Changing a minibinder against a bacterial dehydratase

The target was a bacterial 3-hydroxyacyl-[acyl-carrier-protein] dehydratase, and the starting design was a 90-residue minibinder.

Target: MGTVDFDEILKNLPHAFPFRMIDRIIEIEPGKRAVALKNVSIDEPYFIGHFQNNPVMPGVLILEAMAQTGGLAFQSSLEKGEEGIPVLARVEEFRLRRRVIPGDQLIVEAEVMHIFSNLAKVRVLARVREEMVAEGVLVIAKGQAFKESSGQEF

Starting design: GDYTVKLDSSKLLFLLAYQKAEYAGKDKEEVAKILKSVLEKLKEKSNDKDVDYSKKEKAIEAYLISKEEFEKFLQENFFDDDEGFAELMQ

Predicted complex (target, then binder):
């Protein structure tokens, strides 16, 4: 078996369909850093059905915005034709500092710490009005061959 | 508030897949299919021999009953306290 296209695997995983949370890319340094912006709006799907309470952006979706920004930093270093759909493979640290509410603007900064073949470890920070709302250390994967065994080294 | 997430990666990835599928407007059957696929992928990657996979399977069963049963199951079985559930899921 030759190299298995990671994109093809992701197309067959129901959770791998692309959806974009990032509204704008502010800065990008290929393979090193990305800064992105997401506006948090009251009409987003996760606020529908809970509108009589104090709406708050779920922490796991903040994590997704962080992962997408990390993916931008990593994927931008890939050569044309080597692109895979970045996948969040591991969460090593994740902290939520403040609630994020409608009207907030998330500024998410991802910095590549290390690249290990088809993986990148990234540090990600999210801020609203210069105050940290979340931070984490994530591992992002790109496409890889099926020859990889379970328990692979990182 | 200030909350250090205590859930391991496999739980976080499972919960993230759920929220992404809901965000994308997937119907109940599609969400359940997504969660089952994620669970299989997580089994391949985990060195844990624990009951986490059983809990995730039961969470999917609860989801097939209702979203309310799913969230109740998650709160009772994935989280040590109500604050963690609120911060990550609500």
């Amino acid at each position: 078996m030759g190299t298995v296209d990671f994109d093809e695997i992701l197309k067959n995983l129901p959770h791998a369909f692309p959806f974009r949370m990032i509204d704008r890319i502010i800065e990008i340094e290929p393979g090193k850093r990305a800064v992105a912006l997401k506006n948090v709006s009251i009409d987003e799907p996760y606020f529908i059905g809970h509108f009589q309470n104090n709406p708050v952006m779920p922490g796991v979706l903040i994590l997704e915005a962080m992962a997408q920004t990390g993916g931008l930093a990593f994927q931008s270093s890939l050569e044309k034709g080597e692109e895979g759909i970045p996948v969040l493979a591991r969460v090593e640290e994740f902290r939520l500092r403040r609630r994020v509410i409608p009207g907030d603007q998330l500024i998410v900064e991802a910095e590549v710490m290390h690249i290990f073949s088809n993986l990148a470890k990234v540090r990600v920070l999210a801020r609203v009005r210069e105050e940290m709302v979340a931070e984490g250390v994530l591992v992002i994967a790109k496409g890889q061959a099926f020859k990889e065994s379970s328990g692979q080294e990182f | 508030g200030d909350y250090t997430v205590k859930l391991d990666s496999s739980k976080l990835l499972f919960l993230l897949a759920y929220q992404k599928a809901e965000y994308a407007g997937k119907d109940k059957e599609e969400v359940a299919k997504i969660l089952k696929s994620v669970l299989e992928k997580l089994k391949e990657k985990s060195n844990d021999k624990d009951v986490d996979y059983s809990k995730k399977e039961k969470a999917i069963e609860a989801y097939l009953i209702s979203k309310e049963e799913f969230e109740k199951f998650l709160q009772e079985n994935f989280f040590d306290d109500d604050e963690g559930f609120a911060e990550l899921m609500q």

The binder's opening loop lay along a target strand, with Tyr3 and Val5 making backbone hydrogen bonds to target Leu96 and Phe94. Its first helix ran past target Val91, Leu88, Val60 and Leu61 toward Phe19, and binder Lys20 formed a salt bridge with target Glu64. Near the other end of the binder, Glu87, Leu88 and Met89 settled around target Gly59 and Val60. Every structure and outcome here came from computer prediction, and none was measured in a laboratory.

1. For the Lys41Tyr candidate, predicted affinity declined sharply. Binder Lys41, in the second helix, had only grazed target Leu13, yet with tyrosine there the binder could not be placed reliably. So faint a contact did not explain the loss.

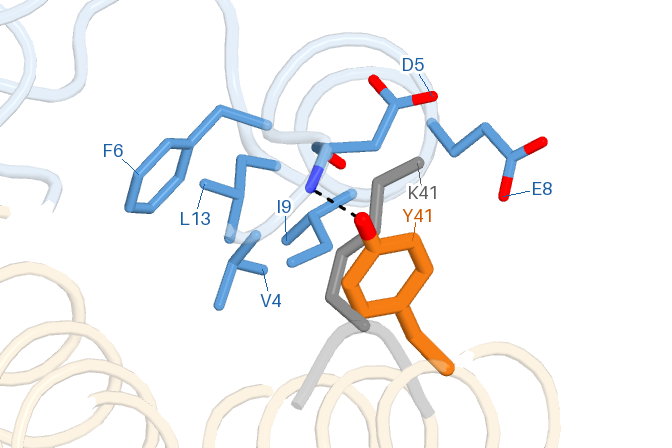
Lys41Tyr near target Phe6, Ile9 and Leu13, with the old side chain gray, the new one orange and target residues blue. Throughout, dashed lines are the polar contacts of just the one model drawn; the text counts only contacts that most of the models share.

2. Introduced into the binder, Gln19Ala+Ala24Leu+Val38Thr was a predicted improvement and became the current lead. In the first helix, Ala19 kept glutamine's contact with target Leu61 but not Val60, while Leu24 packed against target Phe19 where alanine had touched Phe17. In the second helix, Thr38 gave up valine's contact with target His15. Leucine against an aromatic ring plausibly buried more nonpolar surface, although no change was tested alone.

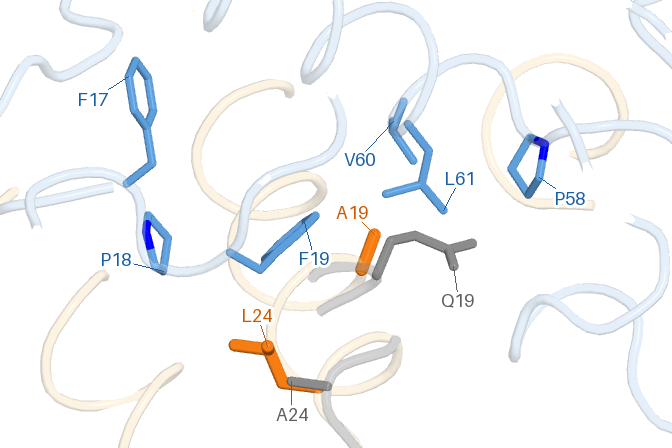
Gln19Ala and Ala24Leu beside target Phe17, Phe19, Val60 and Leu61.

3. Tyr3Phe+Val5Leu+Leu24Phe was compared with the current lead, and its predicted binding was judged far worse. Binder Phe3 leaned on target Leu96 without the earlier backbone hydrogen bond, and Leu5 kept its bond to target Phe94 but stopped packing there. Phe24 reached beyond target Phe19 to Pro45, Tyr46 and Leu61. The binder shifted, and its Ser9 lost a hydrogen bond to the backbone of target Val91. The extra bulk may have pried it out of position.

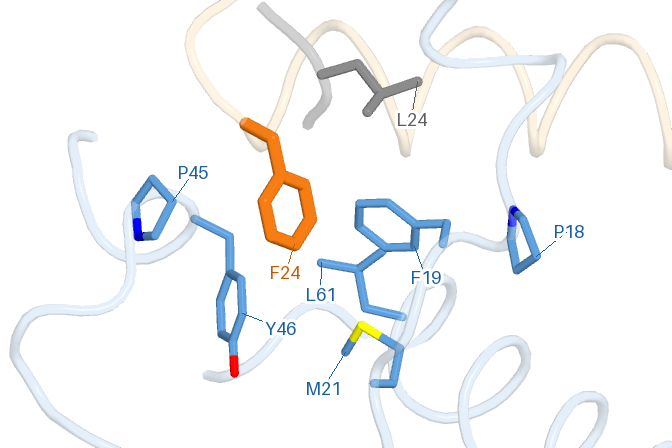
Leu24Phe among target Phe19, Pro45, Tyr46 and Leu61.

4. The Leu13Phe+Lys20Leu+Glu44Arg candidate was expected to bind far less tightly than the current lead. Binder Leu13 had rested on target Leu88, and Lys20 had lain against target Phe19 and Phe154 while pairing with Glu64. Binder Glu44 had no lasting contact. No dependable placement emerged for the candidate. Leucine cannot form a salt bridge, which offered one possible cause.

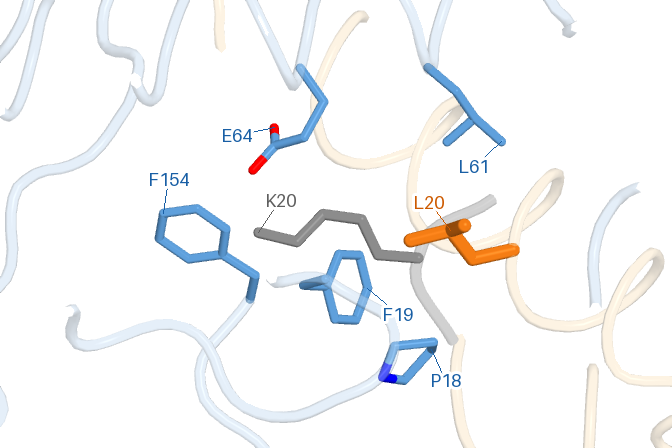
Lys20Leu near target Phe19, Glu64 and Phe154.

5. Leu16Ala+Ser37Gly+Leu88Arg was predicted to lose much of its affinity. Binder Leu16 had packed on target Val60, binder Leu88 had nestled against target Gly59, Val60 and Phe94, and Ser37 had merely brushed target Gln152. The new arrangement was too uncertain to read. Shrinking one leucine and putting a charge in place of the other probably spoiled a nonpolar patch, and glycine may have loosened the second helix.

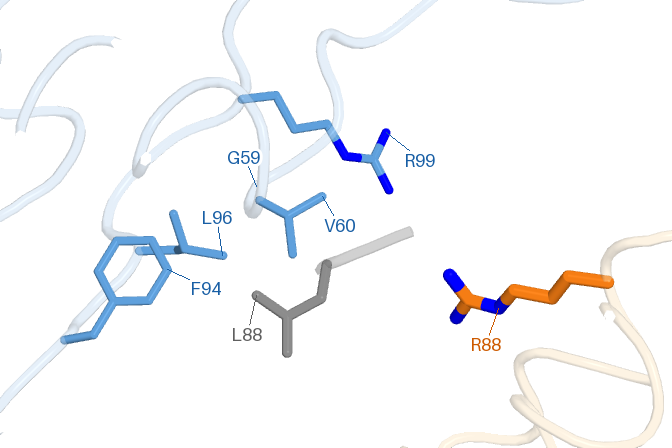
Leu88Arg laid onto the earlier design's pose, with target Gly59, Val60, Phe94 and Leu96.

6. For Tyr3Lys, computed affinity held steady, and the current lead stayed. Lysine made the same backbone hydrogen bond to target Leu96 as tyrosine, while binder Val5 and Leu12 picked up contacts with target Leu96 and Phe94, respectively. This loop position apparently contributed mainly through its backbone, which both amino acids could supply.

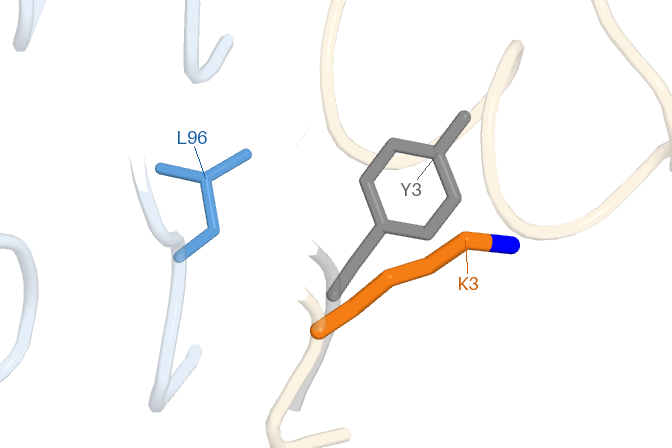
Tyr3Lys beside target Leu96.

7. On its own, Leu12Ile was an improvement in predicted binding and was carried forward in the current lead. Both side chains packed from the first helix onto target Val91, so the contacts did not explain the gain. Isoleucine branches closer to the backbone and may have fitted that nonpolar surface more snugly.

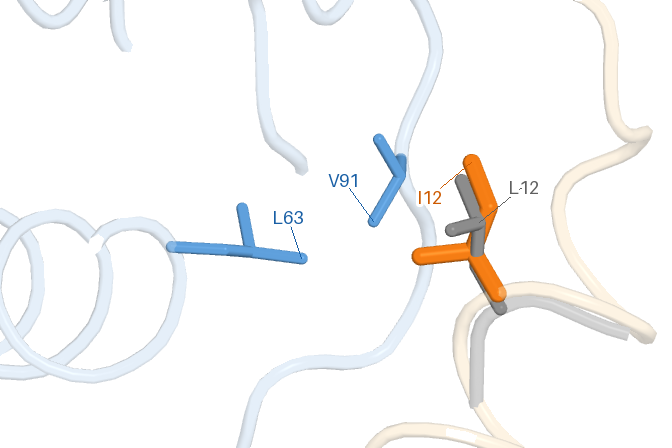
Leu12Ile near target Leu63 and Val91.

8. Set against the current lead, Asp2Tyr+Ser9Gln+Lys20Phe was judged far worse in modelled binding. Binder Asp2 had by then paired with target Arg95, rather than Arg97 as at the start, and tyrosine could only pack there. Gln9 traded serine's hydrogen bond to target Val91 for backbone bonding and packing with Ala89. Phe20 touched target Phe19 and Leu61 but abandoned Glu64. The binder adopted a different pose, perhaps because these polar contacts had been setting its position.

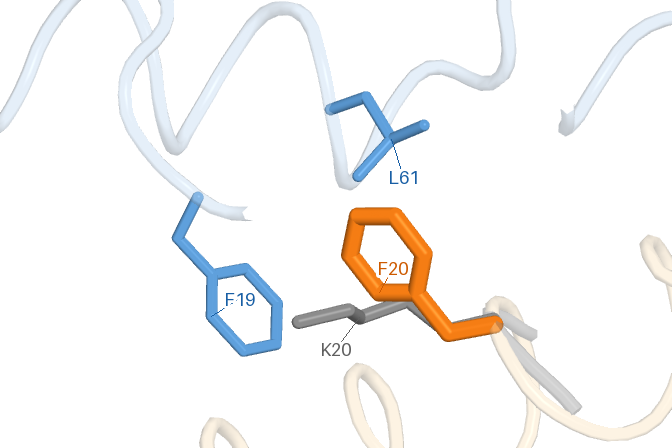
Lys20Phe with target Phe19 and Leu61, the old binder laid onto the new pose.

9. Lys20Arg+Ala21Arg+Ser37Glu was expected to bind much more weakly than the current lead. Binder Arg20 still touched target Phe19 but did not pair with Glu64, despite keeping the positive charge. Positions 21 and 37 had no stable target contact before or after. The binder slid, losing its bonds from Asp2, Tyr3 and Ser9 while Gly1 and Thr4 found new ones. Charge alone may not have been enough at position 20, though the other changes clouded that reading.

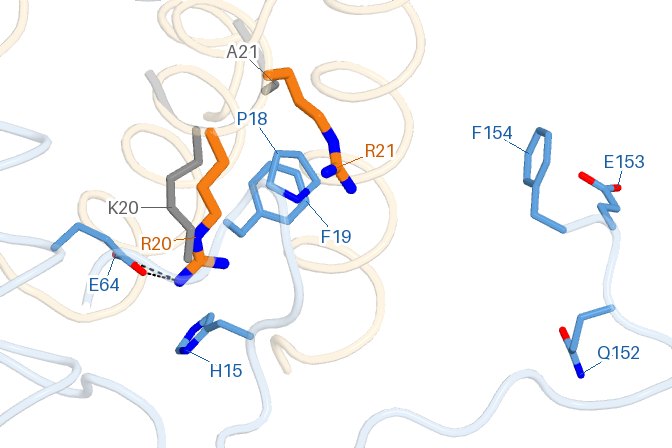
Lys20Arg and Ala21Arg near target Pro18, Phe19, Glu64 and Phe154.

10. Leu13Ala+Tyr23Phe+Thr38Glu was predicted to give up a great deal of affinity. Binder Ala13 touched target Gln152 instead of Leu88, and Glu38 skimmed Gln152 where threonine had no regular partner. Phe23 kept target Tyr46 but exchanged Phe19 and Pro45 for Leu61. As the binder moved, its Tyr3, Ser9 and Glu87 lost hydrogen bonds to the target backbone. Trimming the first helix's side chains may have let it slip.

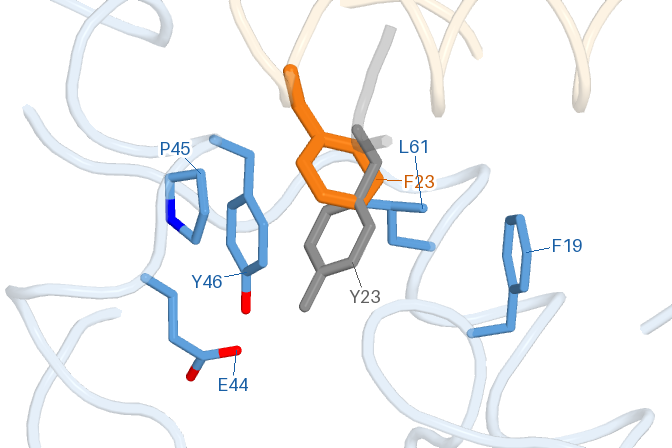
Tyr23Phe among target Phe19, Pro45, Tyr46 and Leu61.

11. For Ser9Ala+Leu15Ala+Ser37Tyr, modelled affinity fell steeply. Lacking serine's hydroxyl, binder Ala9 lost the bond to target Val91 and met target Val4. Ala15 packed on target Val60, which leucine had hardly reached, and the previously unengaged position 37 now packed and hydrogen-bonded with target Asn12. The binder shifted toward the target's N-terminal residues, and binder Leu13 left target Leu88. The new contacts seemed a poor exchange for the old.

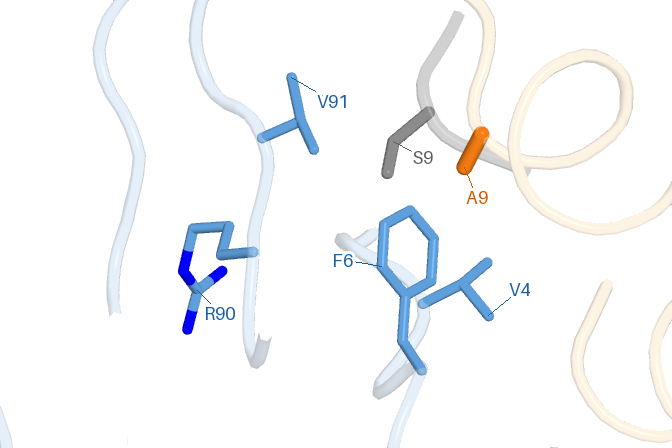
Ser9Ala near target Val4, Phe6, Arg90 and Val91.

12. In this binder, Val5Phe+Leu16Ile+Lys20Tyr was a large setback for predicted binding. Binder Phe5 kept valine's hold on target Phe94 and added Val91. In an altered pose, however, Ile16 moved from target Val60 to Phe19 and Glu64, while Tyr20 lay against target Phe17 and Leu61. The salt bridge to Glu64 was again missing, a plausible contributor.

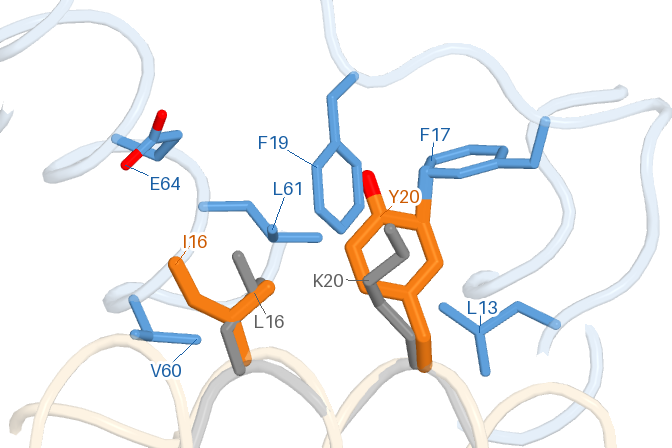
Lys20Tyr and Leu16Ile with target Phe17, Phe19, Val60 and Glu64, the old binder laid onto the new pose.

13. Ala19Pro was weighed against the current lead, and its computed binding was judged far worse. Proline touched target Val60 as well as alanine's partner Leu61, but the binder sat in a different pose. Proline lacks the backbone NH needed for helical hydrogen bonding, so it probably distorted the binder's first helix.

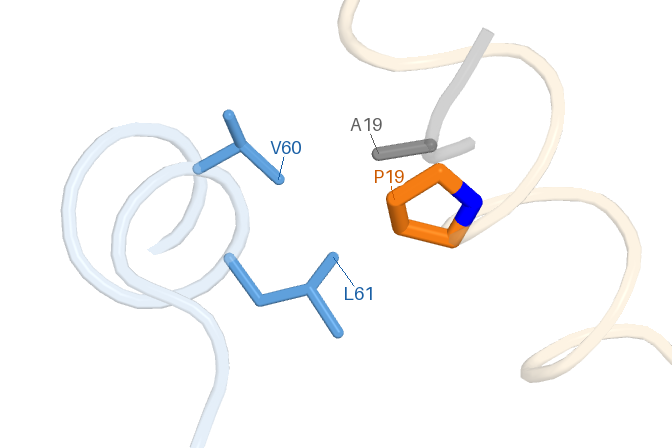
Ala19Pro beside target Val60 and Leu61.

14. The Thr4Glu candidate was expected to bind about as well as the current lead, which was kept. In the binder's opening loop, threonine had only brushed target Phe94 and Arg95, whereas glutamate packed on Arg95 and formed a salt bridge. It may have added little because binder Asp2 already paired with that arginine in the current lead.

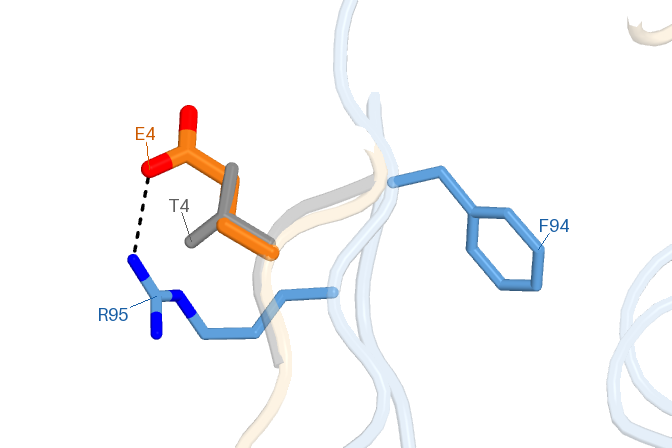
Thr4Glu beside target Phe94 and Arg95.

15. Asp2Gln+Leu13Ala+Gln90Lys was predicted to lose affinity heavily. Binder Asp2 had paired with target Arg95, Leu13 had packed on target Leu88, and the terminal Gln90 had lightly touched target His50 and Val56 to Pro58. The candidate had no trustworthy placement. Removing both a charge pair and a nonpolar contact may have been too costly.

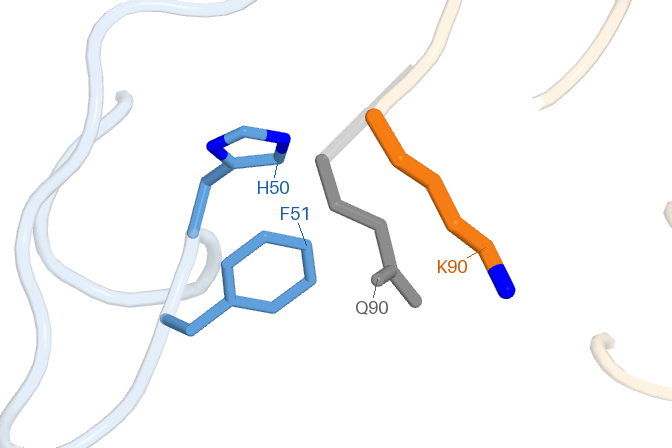
Gln90Lys near target His50 and Phe51.

The best design overall carried Leu12Ile+Gln19Ala+Ala24Leu+Val38Thr. Its predicted binding was far better than that of the start, and its interface was modelled with confidence.

Final design: GDYTVKLDSSKILFLLAYAKAEYLGKDKEEVAKILKSTLEKLKEKSNDKDVDYSKKEKAIEAYLISKEEFEKFLQENFFDDDEGFAELMQ

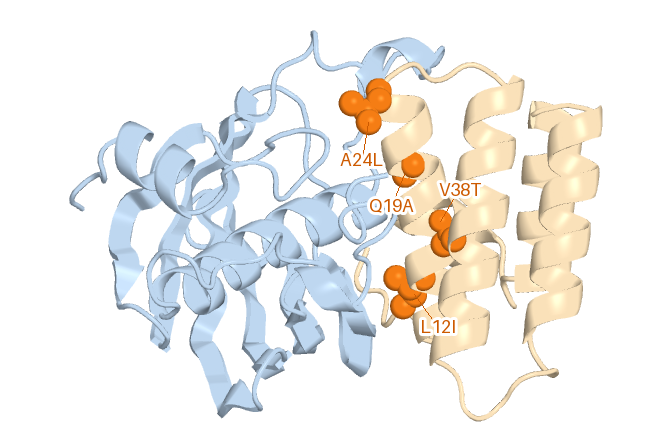
The final complex, with the target pale blue, the binder pale orange and side chains that differ from the start as orange spheres.

The predictions favored a binder that bonded to the target's backbone at both ends: through positions 3 and 5 to target Leu96 and Phe94, and through 87 and 88 to target Gly59 and Val60. Position 3 accepted tyrosine or lysine. Along the first helix they favored moderate aliphatic side chains, with Ile12 on target Val91, Leu13 on target Leu88, Leu16 on target Val60 and Leu24 on target Pro18 and Phe19. A small Ala19 faced target Leu61, Tyr23 covered target Phe19, Pro45 and Tyr46, and binder Leu88 filled the patch by target Val60 and Phe94.

The favored polar contacts were binder Ser9 to the backbone of target Val91, and salt bridges from binder Asp2, Lys20 and Glu87 to target Arg95, Glu64 and Arg99. The clearest things to avoid were proline at 19 and tyrosine at 41, each sharply unfavorable in prediction on its own. Replacing binder Ser9, Leu13, Leu16 or Lys20, or enlarging Val5, also always accompanied large predicted losses, but only alongside other changes, so their individual costs remained uncertain.